The target is a CheW-like domain-containing protein from Noviherbaspirillum, and the sequence used here may be just one domain of it. The site is a patch of strands bordered by loops and a short stretch of helix.

Target sequence: MRYLVFHLGKDRYGLATRELVRVLPLMELKALPQAPDYVAGIMNLHGAPVPVIDLCALASGKPHTARYDTRILLVAYPDATGTVHDLGLIAEGVAGFANIDADQLSDTGVSNPQAPYLGEVTAQDGKLLQLVDLPLLLPAQIRDTLFVAAERSVS

The starting minibinder has 67 residues: MEEIIKIIEKLFEILDEMYDEILNKYISSYNNGEDEEEIEEIEEKLDIILELILKLFELYEKLIEQQ

Predicted structure:
Amino acid sequence: MRYLVFHLGKDRYGLATRELVRVLPLMELKALPQAPDYVAGIMNLHGAPVPVIDLCALASGKPHTARYDTRILLVAYPDATGTVHDLGLIAEGVAGFANIDADQLSDTGVSNPQAPYLGEVTAQDGKLLQLVDLPLLLPAQIRDTLFVAAERSVS
Amino acid sequence: MEEIIKIIEKLFEILDEMYDEILNKYISSYNNGEDEEEIEEIEEKLDIILELILKLFELYEKLIEQQ
């Protein structure tokens, strides 16, 4: 299966290509001041308000660094009802794709309730790559309210 | 020196746009179920462009460091 490889700081992550809609450059975002710090804001995607998550802030509490390889990953995100929404994810070091077979993946054997979106791992060129479980990315409270708040922000 | 830096910055702009276009073609092609040969061909192009970008970035950093 193919995974987009990206970085949050020095750590490598993979997102399944089937969950990707497209990759976008960084752009100006409308602030959403009542949201958690990891909500970077709202982007205008062809006239539609799309919320954007700073994955660095979500994972470590520190915002992303804007570099030549920092991108917005546009994904299809399922809410609690299974309705699919556009969601932007800011990721550093976007580095192309990896083809990873299921037998190359290992369970970490540890549940992390503070980062439930961290999934299985593999080694690529002697370096770890950890998969992101997209449905578990956002806390349930945010999952239920974020897309409504985004629609209301564009009045 | 300044002229070389400006050329490198222009090359970055071109390569970044090419990379983004091919990357999004890859995502669309993979998700639309294009055959494996098509996907591998696009992956090869992505690898080449990414390698060029990384080498150009290394050169750029060396030139900026000398200023």

Every structure and outcome here is a prediction, and none rests on a binding measurement. The starting binder finds no reliable placement on the target. Each new design is built from, and compared with, the best so far, called the working design.

The first design puts isoleucine in place of Leu46, in the binder's second helix, and the modelled interaction gets much stronger. The binder now settles into a definite position, with Ile46 against the target's Phe97. Isoleucine is the same size as leucine but branches closer to the backbone, a shape that may fit this ring better. This becomes the working design.

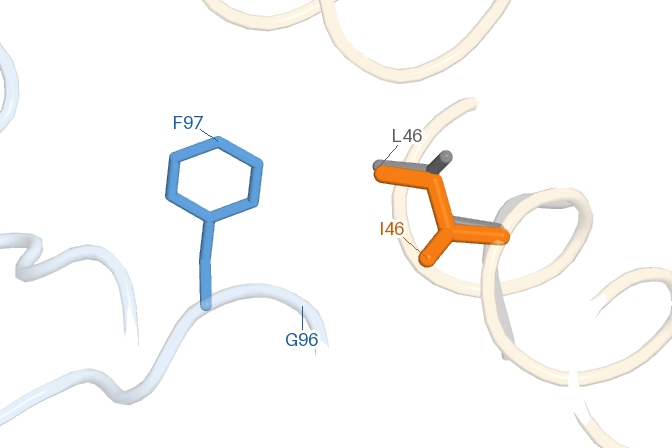
Isoleucine in place of Leu46 near the target's Gly96 and Phe97, with the old side chain gray, the new one orange and target residues blue. Throughout, dashed lines are the polar contacts of just the one model drawn; the text goes by what most predictions agree on, which may be fewer bonds.

With glutamine in place of Tyr26, valine in place of Ile27 and leucine in place of Phe57, the modelled interaction becomes far weaker and the binder has no dependable position. Tyr26 had hydrogen-bonded to the target's Arg2 and leaned on Phe97, Ile27 had touched the target's Leu20, Arg22 and Phe97, and Phe57 had met the target's Tyr68. All three replacements are smaller, so lost packing is a plausible cause. None is kept.

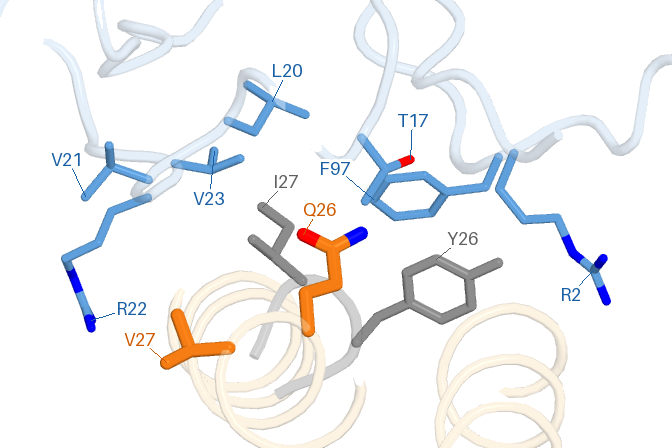
Valine in place of Ile27 and glutamine in place of Tyr26, overlaid on the earlier pose near the target's Arg2, Leu20, Arg22 and Phe97.

Asparagine in place of Asp16 and glutamine in place of Asn31, both in the first helix, weaken the modelled interaction and are dropped. Gln31 preserves the hydrogen bonds to the target's backbone at Thr17 and Leu20, while position 16 trades a salt bridge with the target's Arg71 for a neutral hydrogen bond. The lost charge is the likelier cost, though it is not tested alone.

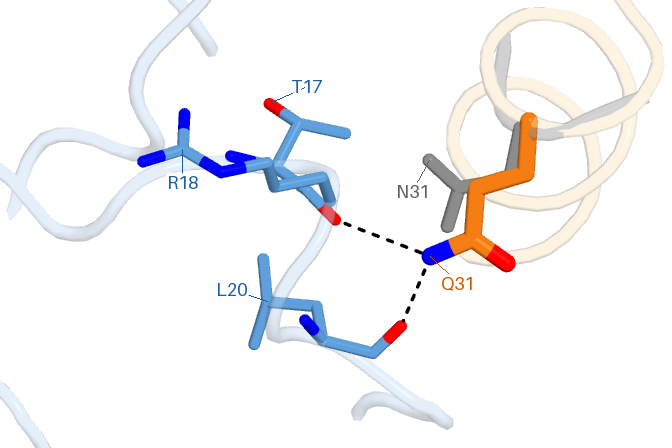
Glutamine in place of Asn31 beside the target's Thr17, Arg18 and Leu20.

Next come asparagine in place of Asp20 and alanine in place of Leu23, and the modelled interaction strengthens. Asp20's packing and salt bridge with the target's Arg71 give way to a hydrogen bond. Leu23 had rested on the target's Val23 and Phe97, whereas alanine only grazes Phe97. Meanwhile the binder's Tyr19 comes to lie against Arg71, and its hydrogen bonding shifts from the target's Val94 and Gly96 backbone to that of Ala95. The pair may let the helix seat itself better, and both substitutions join the working design.

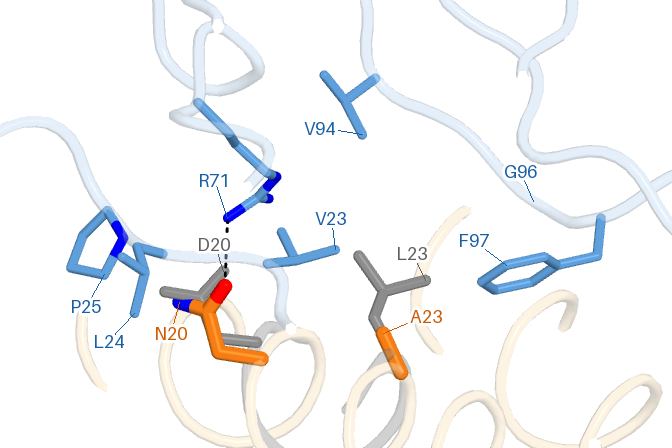
Asparagine in place of Asp20 and alanine in place of Leu23, with the target's Val23, Arg71 and Phe97.

The modelled interaction weakens sharply with aspartate in place of Asn24 and phenylalanine in place of Ile27, and no reliable pose remains. Asn24 had lain against the target's Arg22 and Val23 and hydrogen-bonded to the Val23 backbone. Aspartate lacks its amide donor, and a rigid ring may crowd the space Ile27 filled among the target's Leu20, Arg22 and Phe97. Either could be responsible, and both are discarded.

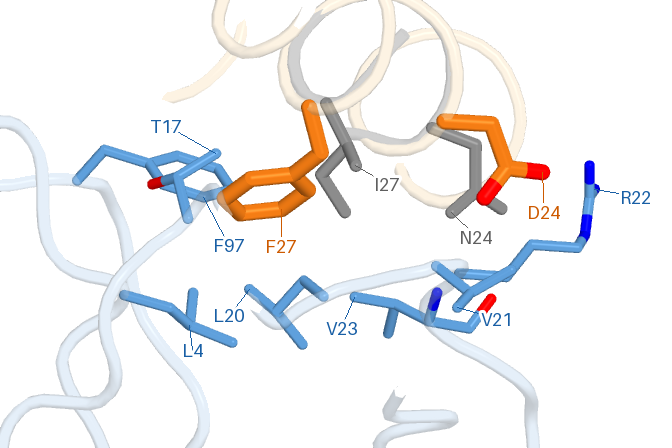
Phenylalanine in place of Ile27 and aspartate in place of Asn24, superimposed on the earlier pose by the target's Leu20, Arg22, Val23 and Phe97.

Tryptophan in place of both Tyr19 and Phe57 gives a weaker modelled interaction, so the working design stands. Trp57 meets the target's Tyr68 as phenylalanine did. Trp19 covers the target's Arg71 and Val94 but lacks tyrosine's hydrogen bond to the Ala95 backbone, and the binder's Asn20 lets go of Arg71. The extra bulk apparently does not make up for the polar contacts.

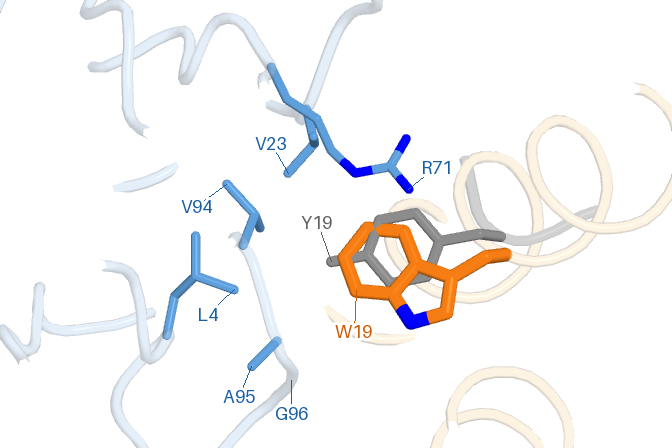
Tryptophan in place of Tyr19 among the target's Arg71, Val94 and Ala95.

Valine in place of Ile46 leaves the modelled interaction essentially unchanged. It still reaches the target's Phe97, while the binder's Ala23 closes on that ring and Ile27 picks up the target's Thr17. Valine shares isoleucine's early branch, which supports the idea that shape matters here. Ile46 stays.

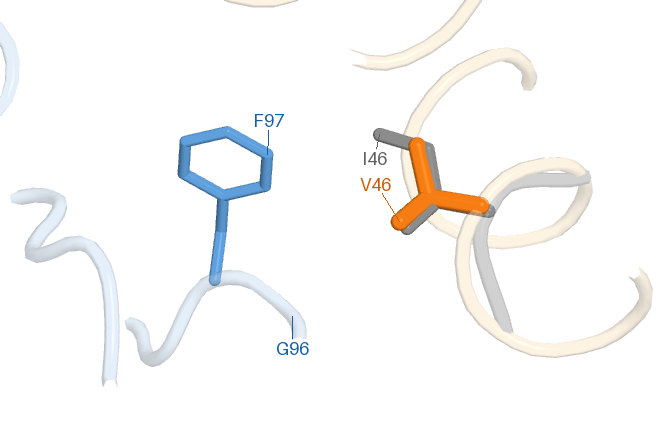
Valine in place of Ile46 next to the target's Gly96 and Phe97.

Another design combines glutamate in place of Asn24, threonine in place of Tyr30 and tyrosine in place of Glu36. Its modelled interaction is far weaker, with no settled placement, and it is set aside. Tyr30 had hydrogen-bonded to the target's Arg2 backbone and lain against Arg2 and Thr17, and Glu36 had formed a salt bridge with that arginine. Those partners go along with Asn24's amide, so no single loss can be blamed.

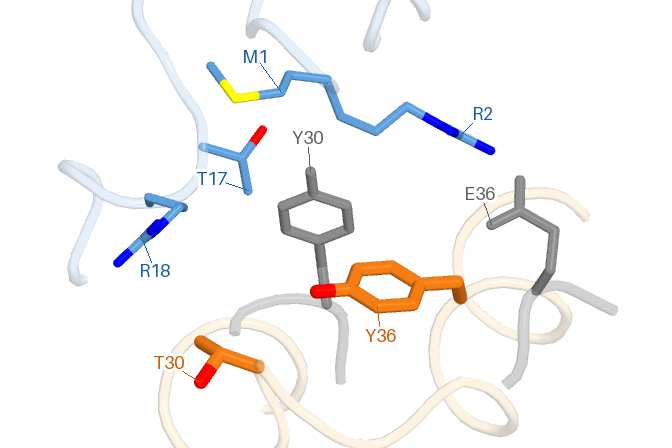
Threonine in place of Tyr30 and tyrosine in place of Glu36, laid over the earlier pose near the target's Arg2 and Thr17.

Threonine in place of Tyr26, leucine in place of Tyr30 and alanine in place of Ile46 make the modelled interaction much weaker. The binder again lacks a convincing position, and none is retained. Tyr26 and Ile46 had both pressed on the target's Phe97, and Tyr30 on its Arg2 and Thr17, so the smaller side chains probably leave both areas poorly covered.

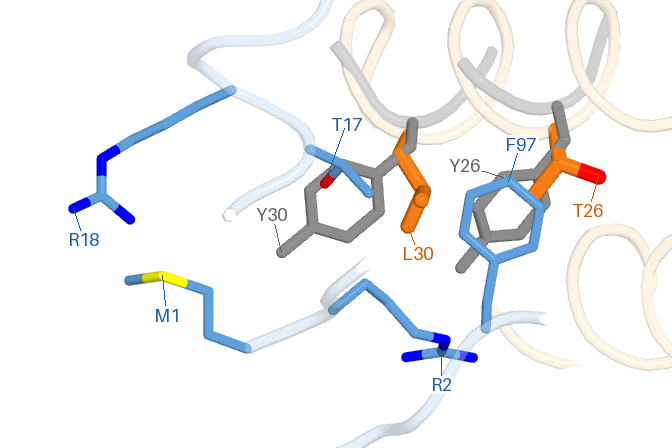
Leucine in place of Tyr30 and threonine in place of Tyr26, with the target's Arg2, Thr17 and Phe97.

With aspartate in place of Tyr30, lysine in place of Asn31 and tryptophan in place of Phe57, the modelled interaction falls steeply. Asp30 forms a salt bridge with the target's Arg2 and a hydrogen bond to Thr17, but gives up the ring and its bond to the Arg2 backbone. Lys31 keeps the bond to the target's Leu20, loses the one to Thr17 and leans on Arg18, while Trp57 stays on the target's Tyr68. The contacts do not explain so large a drop. The set is rejected.

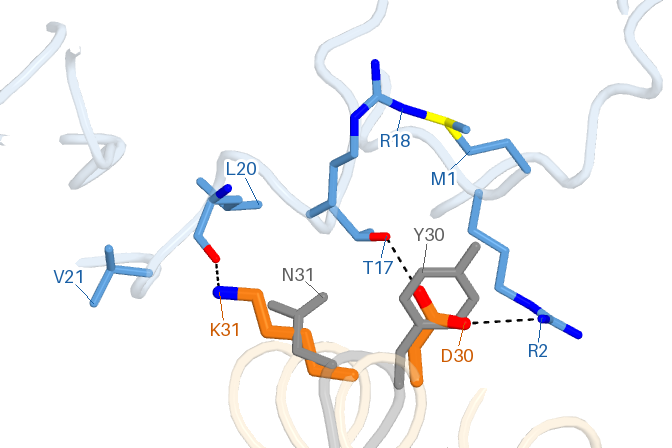
Aspartate in place of Tyr30 and lysine in place of Asn31 near the target's Arg2, Thr17, Arg18 and Leu20.

Serine in place of Ile53, lysine in place of Leu54 and tryptophan in place of Phe57, all on the second helix, strengthen the modelled interaction. Ser53 still touches the target's Tyr68, position 54 still only brushes it, and Trp57 spans both Tyr68 and Arg67. The binder's Phe12 also reaches Tyr68 and Tyr19 gains the target's Val94, although Asn20 loses its bond to Arg71. Trp57 has already appeared in weaker designs, so it may need the room a small serine leaves one turn away. All three enter the working design.

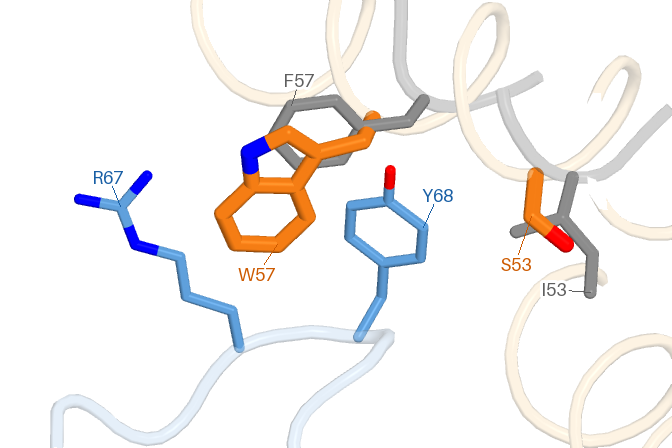
Tryptophan in place of Phe57 and serine in place of Ile53 beside the target's Arg67 and Tyr68.

Phenylalanine in place of Tyr19 weakens the modelled interaction. The ring still sits on the target's Arg71 and Val94, but without a hydroxyl it cannot bond to the Ala95 backbone. That bond seems valuable, since the binder's Asn20 regains its bond to Arg71 without offsetting the loss. Tyr19 remains.

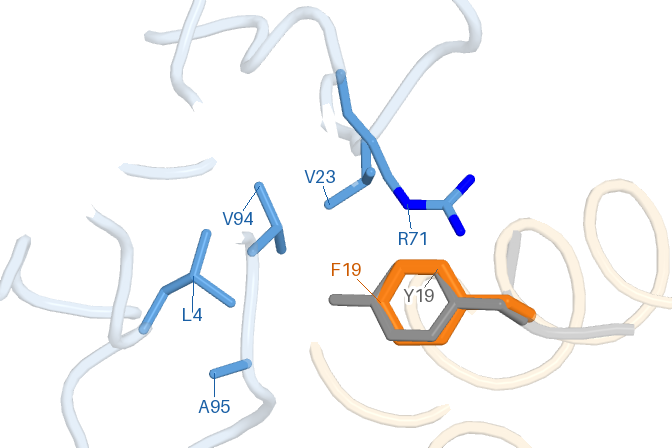
Phenylalanine in place of Tyr19 with the target's Arg71, Val94 and Ala95.

The modelled interaction gets weaker with valine in place of Ile46, methionine in place of Leu50 and valine in place of Ser53. The three positions keep their respective target partners, Phe97, Ala95 and Tyr68, but the binder's Phe12 slips off Tyr68. Val46 was harmless alone, so suspicion falls on the more flexible Met50 or the bulkier Val53. None carries forward.

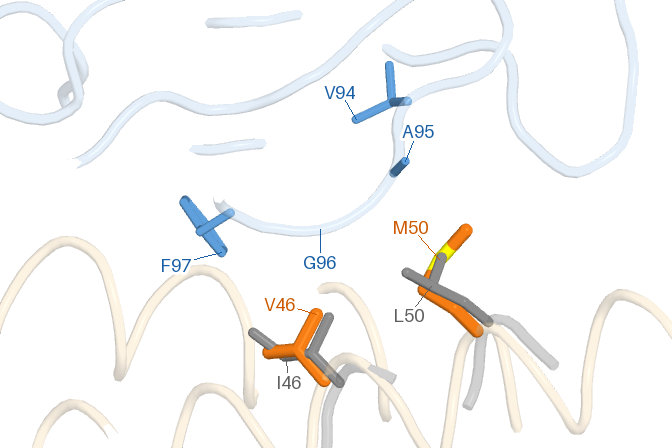
Methionine in place of Leu50 and valine in place of Ile46 along the target's Ala95, Gly96 and Phe97.

On its own, aspartate in place of Tyr30 yields a weaker modelled interaction and is not adopted. Tyrosine had spread across the target's Arg2, Thr17 and Arg18 and bonded to the Arg2 backbone. Aspartate offers a salt bridge to Arg2 and a hydrogen bond to Thr17, but covers less surface, and the binder's Asn31 loses its bond to the target's Leu20. A matching charge appears to be worth less here than the tyrosine.

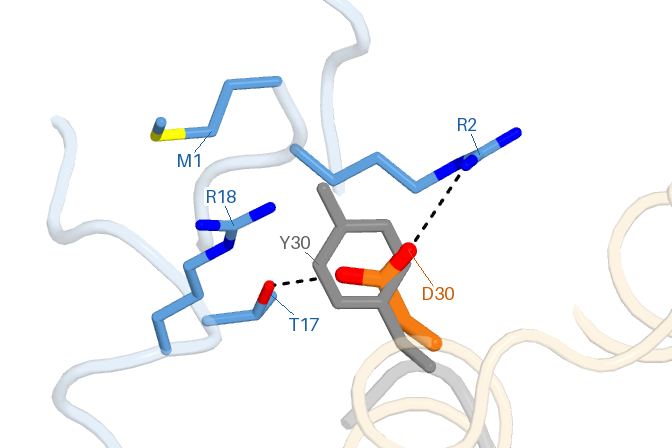
Aspartate in place of Tyr30 by the target's Arg2, Thr17 and Arg18.

Glycine in place of Glu34 makes no real difference to the modelled interaction. This position lies in the loop between the binder's helices, and neither residue makes lasting contact with the target. Glu34 is retained.

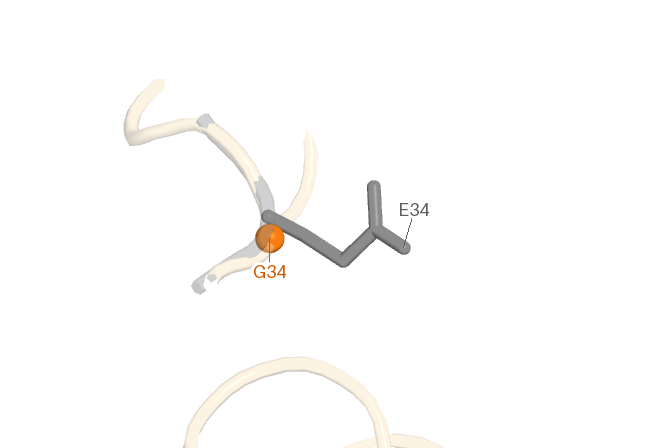
Glycine in place of Glu34, with no target residue near enough to show.

Pairing phenylalanine in place of Tyr19 with aspartate in place of Tyr30 makes the modelled interaction far weaker. The tyrosines' hydrogen bonds to the target's backbone at Ala95 and Arg2 disappear together, and Asp30's salt bridge to Arg2 does not compensate. The two separate costs seem to accumulate, and both tyrosines stay.

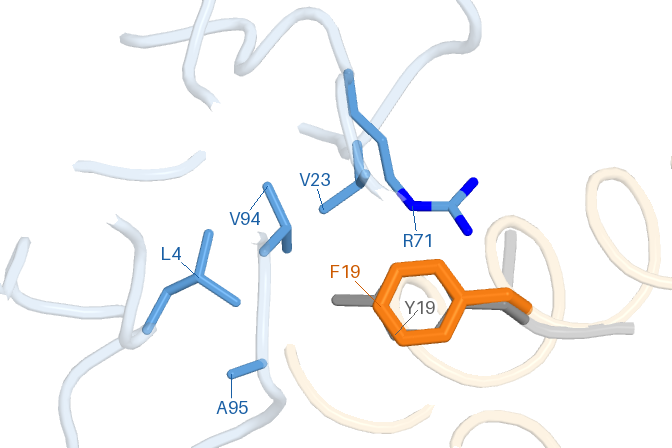
Phenylalanine in place of Tyr19, shown against the target's Arg71, Val94 and Ala95.

With lysine in place of Asn31, the modelled interaction holds steady. Lysine keeps the bond to the target's Leu20 backbone, exchanges the one at Thr17 for one at Arg18, and lies along that arginine. The backbone here seems to accept more than one kind of donor. The working design keeps Asn31.

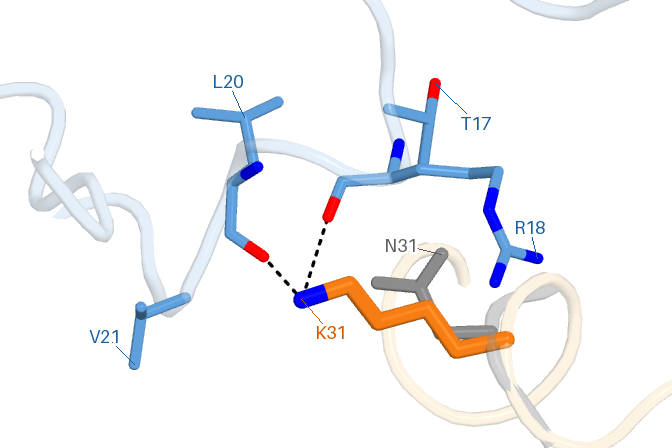
Lysine in place of Asn31 near the target's Thr17, Arg18 and Leu20.

Leucine in place of Phe12 and lysine in place of Glu13 leave the modelled interaction about where it was, and neither is taken up. Leu12 gives up phenylalanine's contact with the target's Tyr68, suggesting that contact is dispensable. Position 13 has no steady partner with either charge.

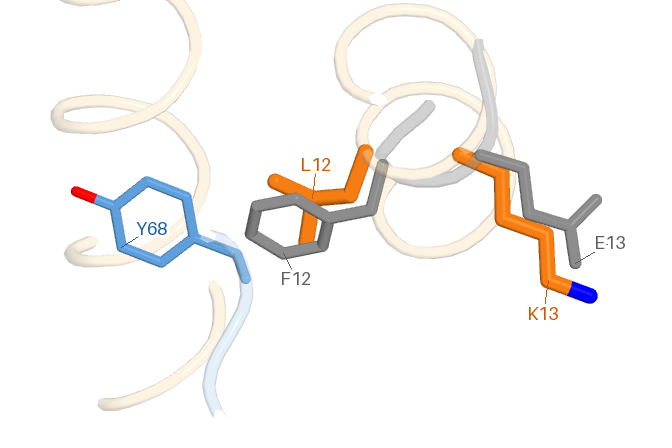
Leucine in place of Phe12 and lysine in place of Glu13, with the target's Tyr68.

Aspartate in place of Glu36, leucine in place of Ile39 and glutamate in place of Lys54 produce a modelled interaction of similar strength, and are not kept. Asp36 preserves the salt bridge to the target's Arg2, while positions 39 and 54 still only skim the target's Arg2 and Tyr68, respectively. The binder's Asn31 loses its backbone hydrogen bonds at no evident cost.

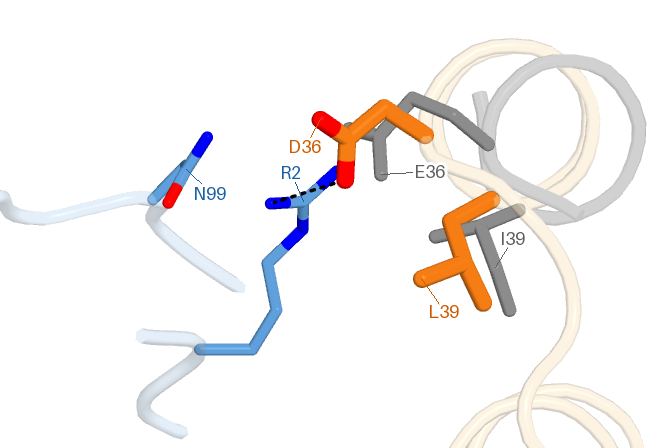
Aspartate in place of Glu36 and leucine in place of Ile39 near the target's Arg2 and Asn99.

The best design overall carries Asn20, Ala23, Ile46, Ser53, Lys54 and Trp57. Its modelled interaction is far stronger than that of the start, and its interface is predicted with confidence.

Final sequence: MEEIIKIIEKLFEILDEMYNEIANKYISSYNNGEDEEEIEEIEEKIDIILELSKKLWELYEKLIEQQ

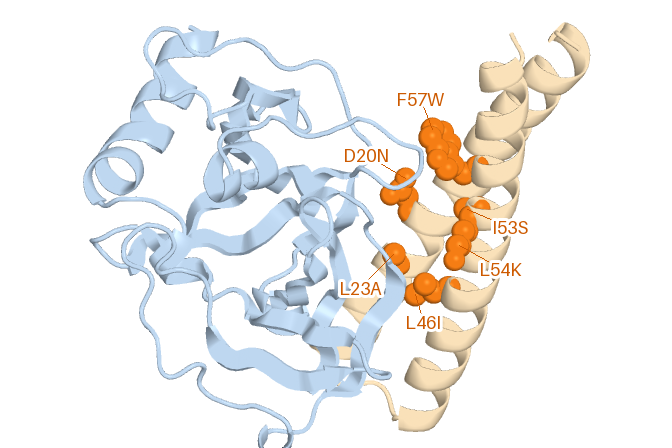
The whole final complex, with the target pale blue, the binder pale orange and the side chains that differ from the start as orange spheres.

The predictions favor a binder that surrounds the target's Phe97 with nonpolar surface: isoleucine or valine at binder position 46, together with Tyr26 and Ile27, and Leu50 nearby on the target's Ala95. They also favor tyrosines at binder positions 19 and 30, each combining broad packing with a hydrogen bond to the target's backbone. Asn24 adds a bond to the target's Val23 backbone, while position 31 accepts asparagine or lysine.

In the preferred model, the binder's Asp16 pairs with the target's Arg71, and Glu36 and Glu43 with its Arg2, with aspartate apparently serving at 36 too. Trp57 alongside a small Ser53 is favored at the target's Arg67 and Tyr68, as is the binder's Asn20 and Ala23 pair, though each was gained only in combination. Binder positions 12, 13, 34, 39 and 54 look tolerant.

The predictions argue against leucine at binder position 46, removing Tyr19's hydroxyl, and trading Tyr30 for an acid just because an arginine is close. They also caution, from combined substitutions only, against an acid at 24, a smaller residue at 26, or resizing Ile27.